Researcher: The starting design is a 91-residue minibinder against GDP-mannose pyrophosphatase from the Bacteroidota/Chlorobiota group.

Target sequence: MHNDPKPWKTLESIYLHRRPWLTMRQDRVQLANGNTIDDFYVWEYPPWLNIIALTPDEQIILIRQYRHGIGKVLFELPAGVHDRAGESLLQGAQRELLEETGYGGGQWHEWMQLSPNPALQNNISYTFLALGVEKISSQRLDATEEITIHPVSPGEAREIIENGEMLQALHVAPIMKYLLSR

Starting design: GRSEESERLLAELRRLARILARALRDADAAERGEGPNAKPGASPAEKEAVAEYYRYVARDALETIREESRELSPDERREFAEYFREVTRDV

The two are predicted to dock like this:
């Protein structure tokens, strides 16, 4: 792409917040045309992990959880944050599925990578497809978590999305990719 | 006679025992670069990582079995122990 837009040059970065759940930096950047932006804000997050988990009888394991940013209880994929040293993305996804839902085993595949917000966030959301998972144990949730488990058919998953009951784009997109590939 | 609740519990425990046995076999296969999630040309560290996952699955299944089997009568526990031993004989 000869006429493609060019990446900016980061001239300086300072951290306005550096907390476990809030890391924000202010960048001074130079555009390809030489102009500068003195105050471009970026949120830093670790990788995010999602799992499309299918039972042998083709039930998709969804959860319901309250999301304070929107103020609603919504359907979502089992999901987590990759923040453990020495753990691969796959290992984190496997652990998160088992802890949140009690489902595990099966055969795992990389499925989809998406940016939550490429203008302002530096992380990637990684979705895995896990085929043939089975219920092994009860949930092992943190004290602050309240998650219910909802096995649904592919048709039910489509209806949930069409009815606006799943608002997380990072979960809708990979589920729709799966539904289109069946 | 045995209640419907006891029958469902025994069926669930037998299901978990089979999951445990499969996980142990999958862990052994993973050490050899075989089985689910095996990748051609995987390093020893990659093979061990896959094996560790299936060992974790096995451990979790075993813990669930231990917890739920406390609800069995002594006769039911003996019956399940025989099934468990048989299913895990080759692992």
């Amino acid at each position: 792409m000869h006429n493609d837009p060019k990446p900016w040059k980061t001239l300086e970065s300072i951290y306005l917040h550096r907390r476990p759940w809030l890391t924000m930096r202010q960048d001074r950047v130079q555009l390809a045309n030489g102009n500068t932006i003195d105050d471009f804000y970026v949120w830093e997050y670790p990788p995010w992990l999602n799992i499309i988990a299918l039972t042998p009888d083709e039930q998709i394991i969804l959860i319901r959880q309250y999301r304070h940013g929107i103020g609603k209880v919504l359907f979502e994929l089992p999901a987590g944050v990759h923040d453990r040293a020495g753990e691969s993305l796959l290992q984190g996804a496997q652990r998160e599925l088992l802890e949140e839902t009690g489902y595990g085993g099966g055969q795992w595949h990389e499925w989809m990578q998406l940016s939550p917000n490429p203008a302002l966030q530096n992380n990637i959301s990684y979705t895995f497809l896990a085929l043939g998972v089975e219920k092994i144990s009860s949930q092992r949730l943190d004290a602050t978590e309240e998650i219910t488990i909802h096995p649904v058919s592919p048709g039910e998953a489509r209806e949930i999305i069409e009815n606006g009951e799943m608002l997380q784009a990072l979960h809708v997109a990979p589920i729709m990719k799966y539904l289109l590939s069946r | 006679g045995r209640s419907e609740e006891s029958e469902r519990l025994l069926a669930e425990l037998r299901r978990l025992a089979r999951i445990l046995a499969r996980a142990l076999r999958d862990a052994d296969a993973a050490e050899r670069g075989e089985g689910p999630n095996a990748k051609p040309g995987a390093s020893p560290a990659e093979k061990e990582a896959v094996a560790e996952y299936y060992r974790y699955v096995a451990r979790d299944a075993l813990e669930t079995i231990r917890e739920e089997s406390r609800e069995l009568s002594p006769d039911e526990r003996r019956e399940f122990a025989e099934y468990f031993r048989e299913v895990t004989r080759d692992v």

How does it sit?

Modeller: The structures and the changes in binding are all computed, with none measured. The binder's first helix lies against target Glu134, Lys135 and Ile136. Its second covers target Gln94, Leu98, Gly105 and Gly106 and reaches Ile136, Ser137 and Arg140. The loop between them meets target Trp108.

Researcher: The first step is Ala49 to Gly, in the binder's second helix. The alanine only grazes target Gln91. What happens?

Modeller: A large predicted loss, with no reliable placement on the target. So little contact is at stake that the likelier cause is flexible glycine destabilizing the helix.

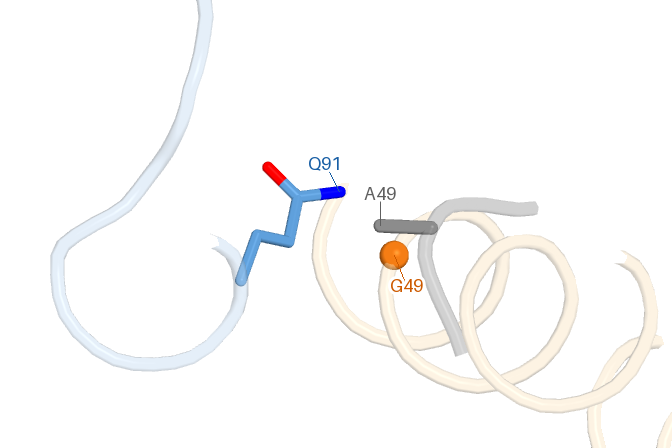
Ala49 to Gly near target Gln91, with the old side chain gray, the new one orange and target residues blue. Here and below, any dashes link polar atoms that lie close in one sampled model; the text follows the consensus of the predictions, so the two can differ.

Researcher: And binder Tyr53 to His? The tyrosine rests against target Gln94 and Gly105 and hydrogen-bonds to the Gly105 backbone.

Modeller: The predicted loss is large, and the binding arrangement becomes uncertain. Histidine's smaller ring probably cannot supply both the packing and the reach to that backbone.

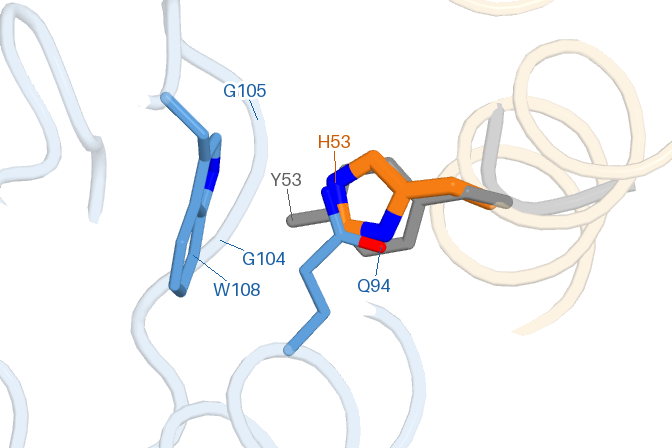
Tyr53 to His, overlaid on the parent's pose, with target Gln94, Gly104, Gly105 and Trp108.

Researcher: Next come binder Arg15 to Glu and Glu52 to Ser together. Arg15 forms a salt bridge with target Glu134 and a hydrogen bond to the Lys135 backbone, while Glu52 has no lasting contact.

Modeller: They bring a large predicted loss and no dependable pose. Putting a negative charge beside target Glu134 is the likely problem, though neither replacement is tested alone.

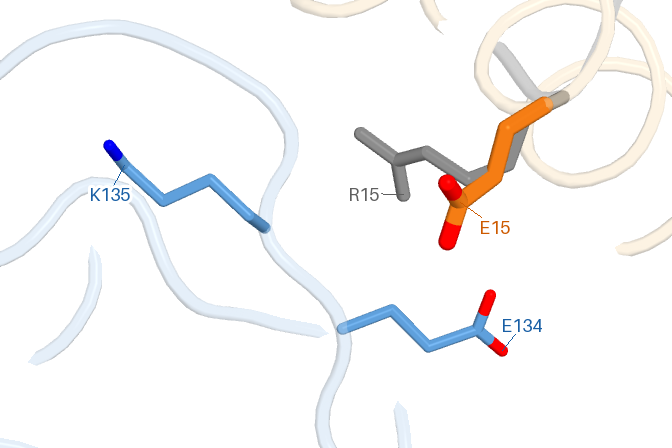
Arg15 to Glu beside target Glu134 and Lys135.

Researcher: What about Asn37 to Asp in the binder's loop? The asparagine lies against target Trp108 and hydrogen-bonds to its backbone.

Modeller: That gives a large predicted loss, leaving the pose unresolved. Aspartate has a similar shape, but its side chain cannot donate a hydrogen bond, and its charge may be unwelcome beside backbone carbonyls.

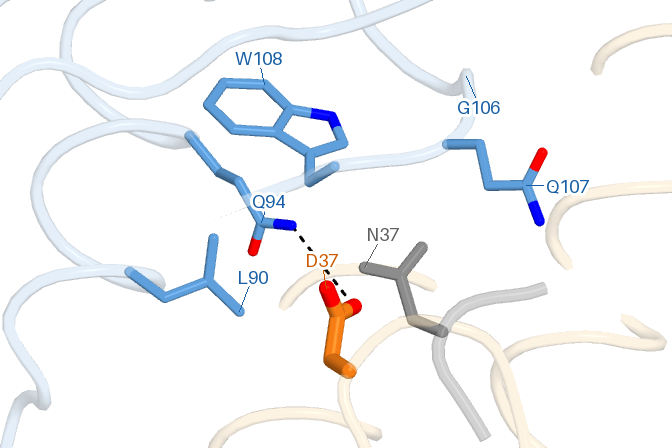
Asn37 to Asp with target Gly106, Gln107 and Trp108.

Researcher: Binder Ile19 leans on target Glu134 from the first helix. How does Ile19 to Val fare?

Modeller: It is a predicted gain, and this variant becomes the parent. Valine, one carbon smaller, keeps the same packing, so the contacts do not explain the improvement.

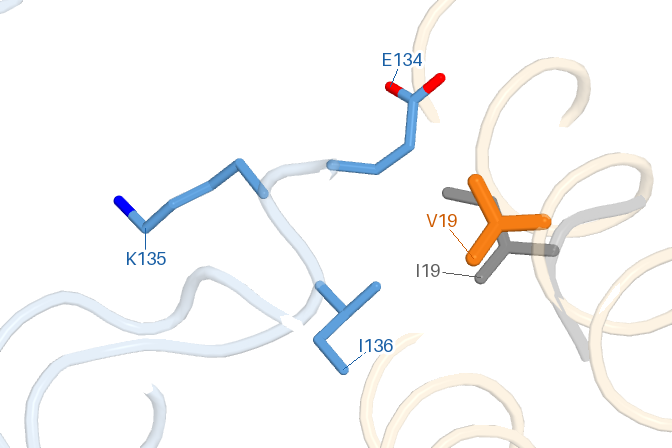
Ile19 to Val beside target Glu134, Lys135 and Ile136.

Researcher: Then binder Leu16 to Met with Val19 to Asp? Leu16 touches target Ile136, and Val19 touches target Glu134.

Modeller: The pair produces a large predicted loss, with no trustworthy pose. Aspartate plausibly repels target Glu134, but the methionine may contribute too.

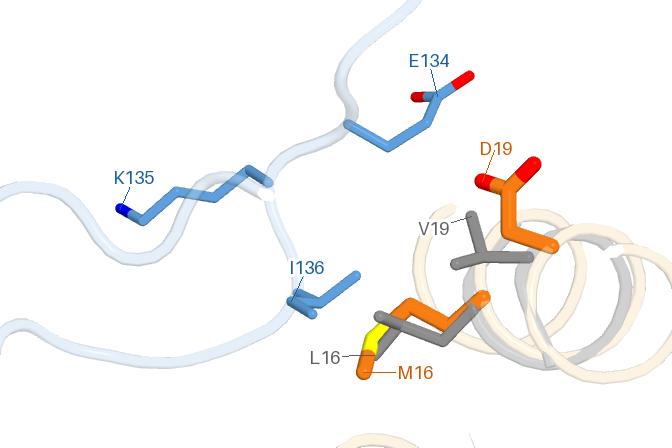
Val19 to Asp and Leu16 to Met, overlaid on the parent's pose, with target Glu134, Lys135 and Ile136.

Researcher: The next step pairs binder Asn37 to Ser with Phe80 to Tyr. In this parent, Asn37 sits against target Gln107 and bonds to the Trp108 backbone. Phe80, in the third helix, has no consistent target contact.

Modeller: A predicted gain, so both are carried forward. Serine keeps the backbone bond, although the Gln107 packing goes, as does a salt bridge from binder Arg22 to target Glu134. The contacts offer no clear reason for the gain, and neither replacement can take sole credit.

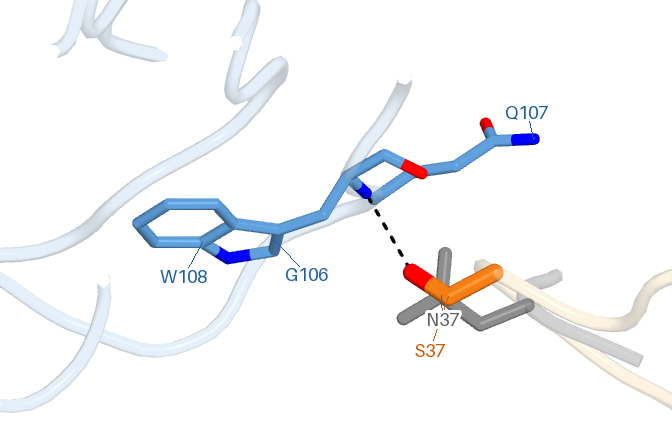
Asn37 to Ser with target Gly106, Gln107 and Trp108.

Researcher: Binder Asp60 touches target Ile136, hydrogen-bonds to Ser137 and forms a salt bridge with Arg140. What does Asp60 to Val do?

Modeller: It yields a predicted gain and joins the parent. Valine gives up both polar links and nestles against target Leu98 and Ile136. That hydrophobic patch probably suits it better than a carboxylate, which is costly to strip of water.

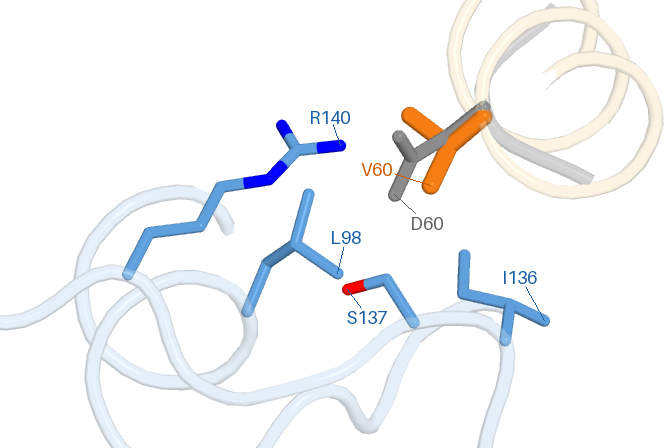
Asp60 to Val among target Leu98, Ile136, Ser137 and Arg140.

Researcher: How about binder Ser37 to Gly plus Val57 to Ala? The serine bonds to the backbone of target Trp108, and the valine covers target Gly105 and Ile136.

Modeller: The result is a predicted loss. Glycine loses the bond and just brushes target Gln107, while alanine hardly reaches the valine's partners. Either truncation could be responsible.

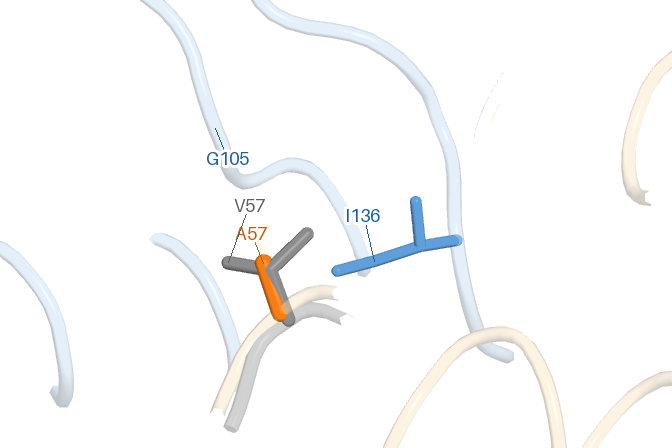
Val57 to Ala beside target Gly105 and Ile136.

Researcher: And binder Thr64 to Ile? The threonine hydrogen-bonds to the backbone of target Ile136.

Modeller: A large predicted loss follows. Isoleucine makes only glancing contact there, and binder Val57 loses its packing against target Gly105. The threonine hydroxyl seems to anchor this part of the helix.

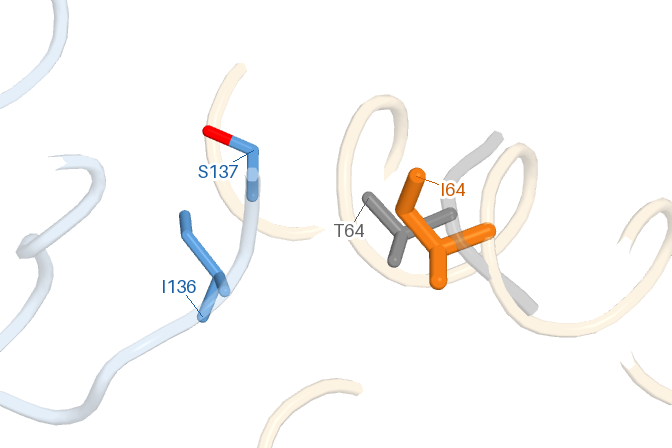
Thr64 to Ile near target Ile136 and Ser137.

Researcher: Binder Tyr53 still lies on target Gln94 and Gly105, bonded to the latter's backbone. What about Tyr53 to Arg?

Modeller: Here the predicted loss is large. Arginine lies against target Leu90 and Gln94 but leaves Gly105, and binder Tyr54 loses its bond to the target Gly106 backbone. A flexible chain apparently cannot hold that loop as the ring does.

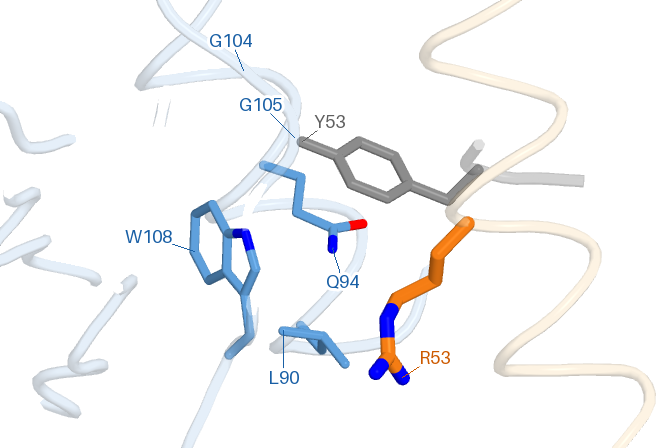
Tyr53 to Arg with target Leu90, Gln94, Gly105 and Trp108.

Researcher: And binder Tyr53 to Leu, starting from those same tyrosine contacts?

Modeller: Another large predicted loss. Leucine meets target Leu90, Gln94 and Trp108, but neither touches nor bonds to Gly105. Hydrophobic contact nearby appears to be no substitute.

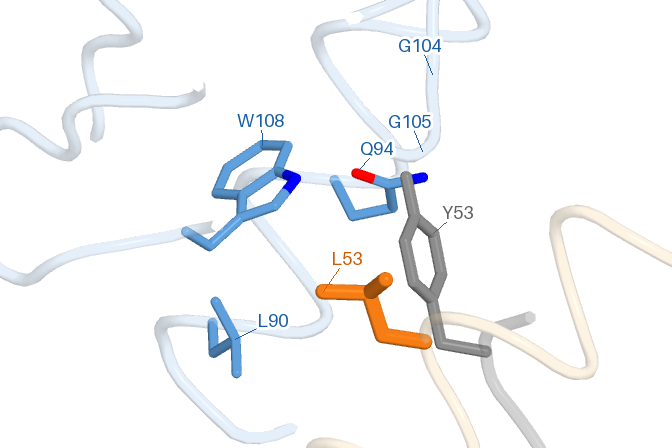
Tyr53 to Leu with target Leu90, Gln94, Gly105 and Trp108.

Researcher: Binder Tyr54 hydrogen-bonds to the backbone of target Gly106. What comes of Tyr54 to His?

Modeller: Predicted binding is about level, so the parent stays. Histidine only skims target Gly106 and Gln107, but binder Ser37 picks up a hydrogen bond to Gln107, which may compensate.

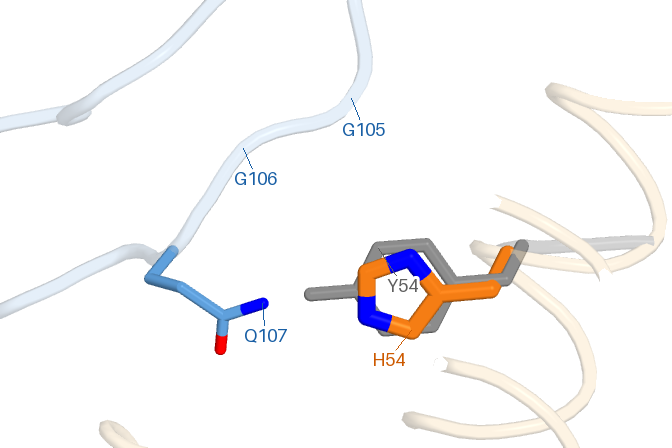
Tyr54 to His beside target Gly105, Gly106 and Gln107.

Researcher: What about binder Ala49 to Gln, where the alanine grazes target Gln91?

Modeller: The prediction is essentially unchanged, and alanine is retained. Glutamine also makes only faint contact with Gln91, so its extra length seems to add nothing.

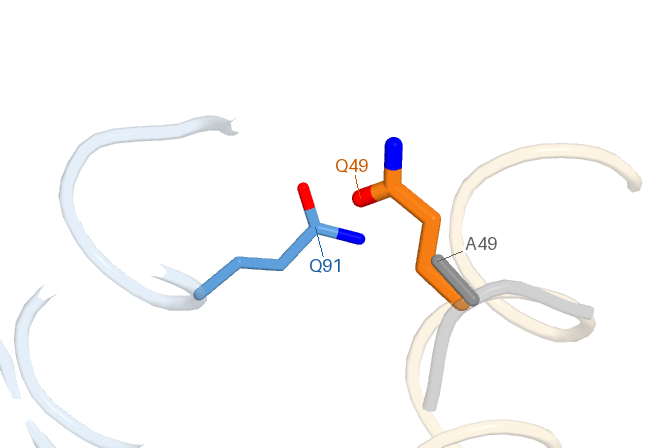
Ala49 to Gln near target Gln91.

Researcher: And binder Ala49 to Ser, at that same light contact?

Modeller: Neither a predicted gain nor a loss, and the parent stands. Serine scarcely reaches target Gln91 either. Tolerance of both serine and glutamine fits the idea that glycine's problem is backbone flexibility.

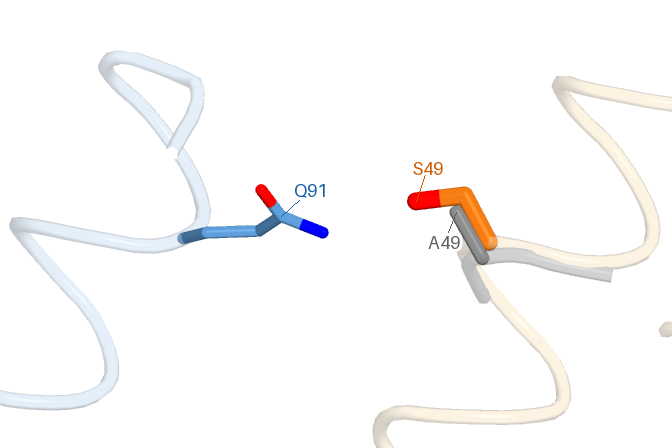
Ala49 to Ser near target Gln91.

Researcher: Which design comes out best overall?

Modeller: The one carrying Ile19 to Val, Asn37 to Ser, Asp60 to Val and Phe80 to Tyr. It shows a large predicted gain over the start, with a confidently modelled interface.

Final design: GRSEESERLLAELRRLARVLARALRDADAAERGEGPSAKPGASPAEKEAVAEYYRYVARVALETIREESRELSPDERREYAEYFREVTRDV

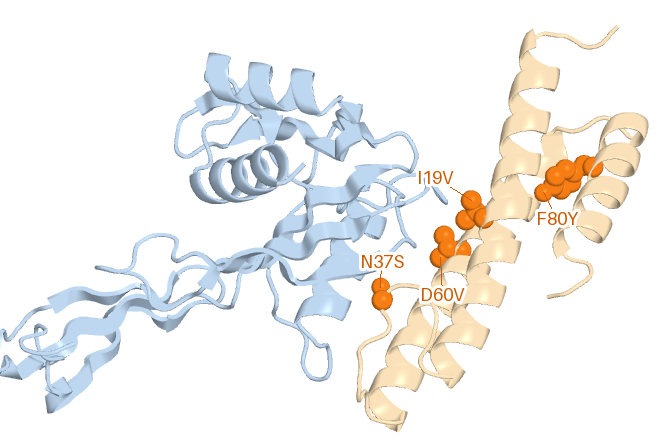
The final complex, with the target pale blue, the binder pale orange and side chains that differ from the start as orange spheres.

Researcher: What does this target want from a binder?

Modeller: The predictions favor hydrogen bonds to the target's backbone around a hydrophobic patch. Binder Tyr53 supplies a ring and a bond at target Gly105, binder Thr64 bonds to target Ile136, and a neutral polar residue at binder position 37 bonds to target Trp108. Valines at binder positions 57 and 60 cover target Ile136, with the latter also reaching Leu98. Beside target Glu134, the favored binder residues are positive Arg15 and compact, nonpolar Val19.

Binder position 54 tolerates histidine, and position 49 accepts glutamine or serine. The predictions argue against glycine at 49, aspartate at 37, isoleucine at 64, and histidine, arginine or leucine at 53. They also suggest avoiding acidic residues near target Glu134, though that evidence comes only from paired replacements.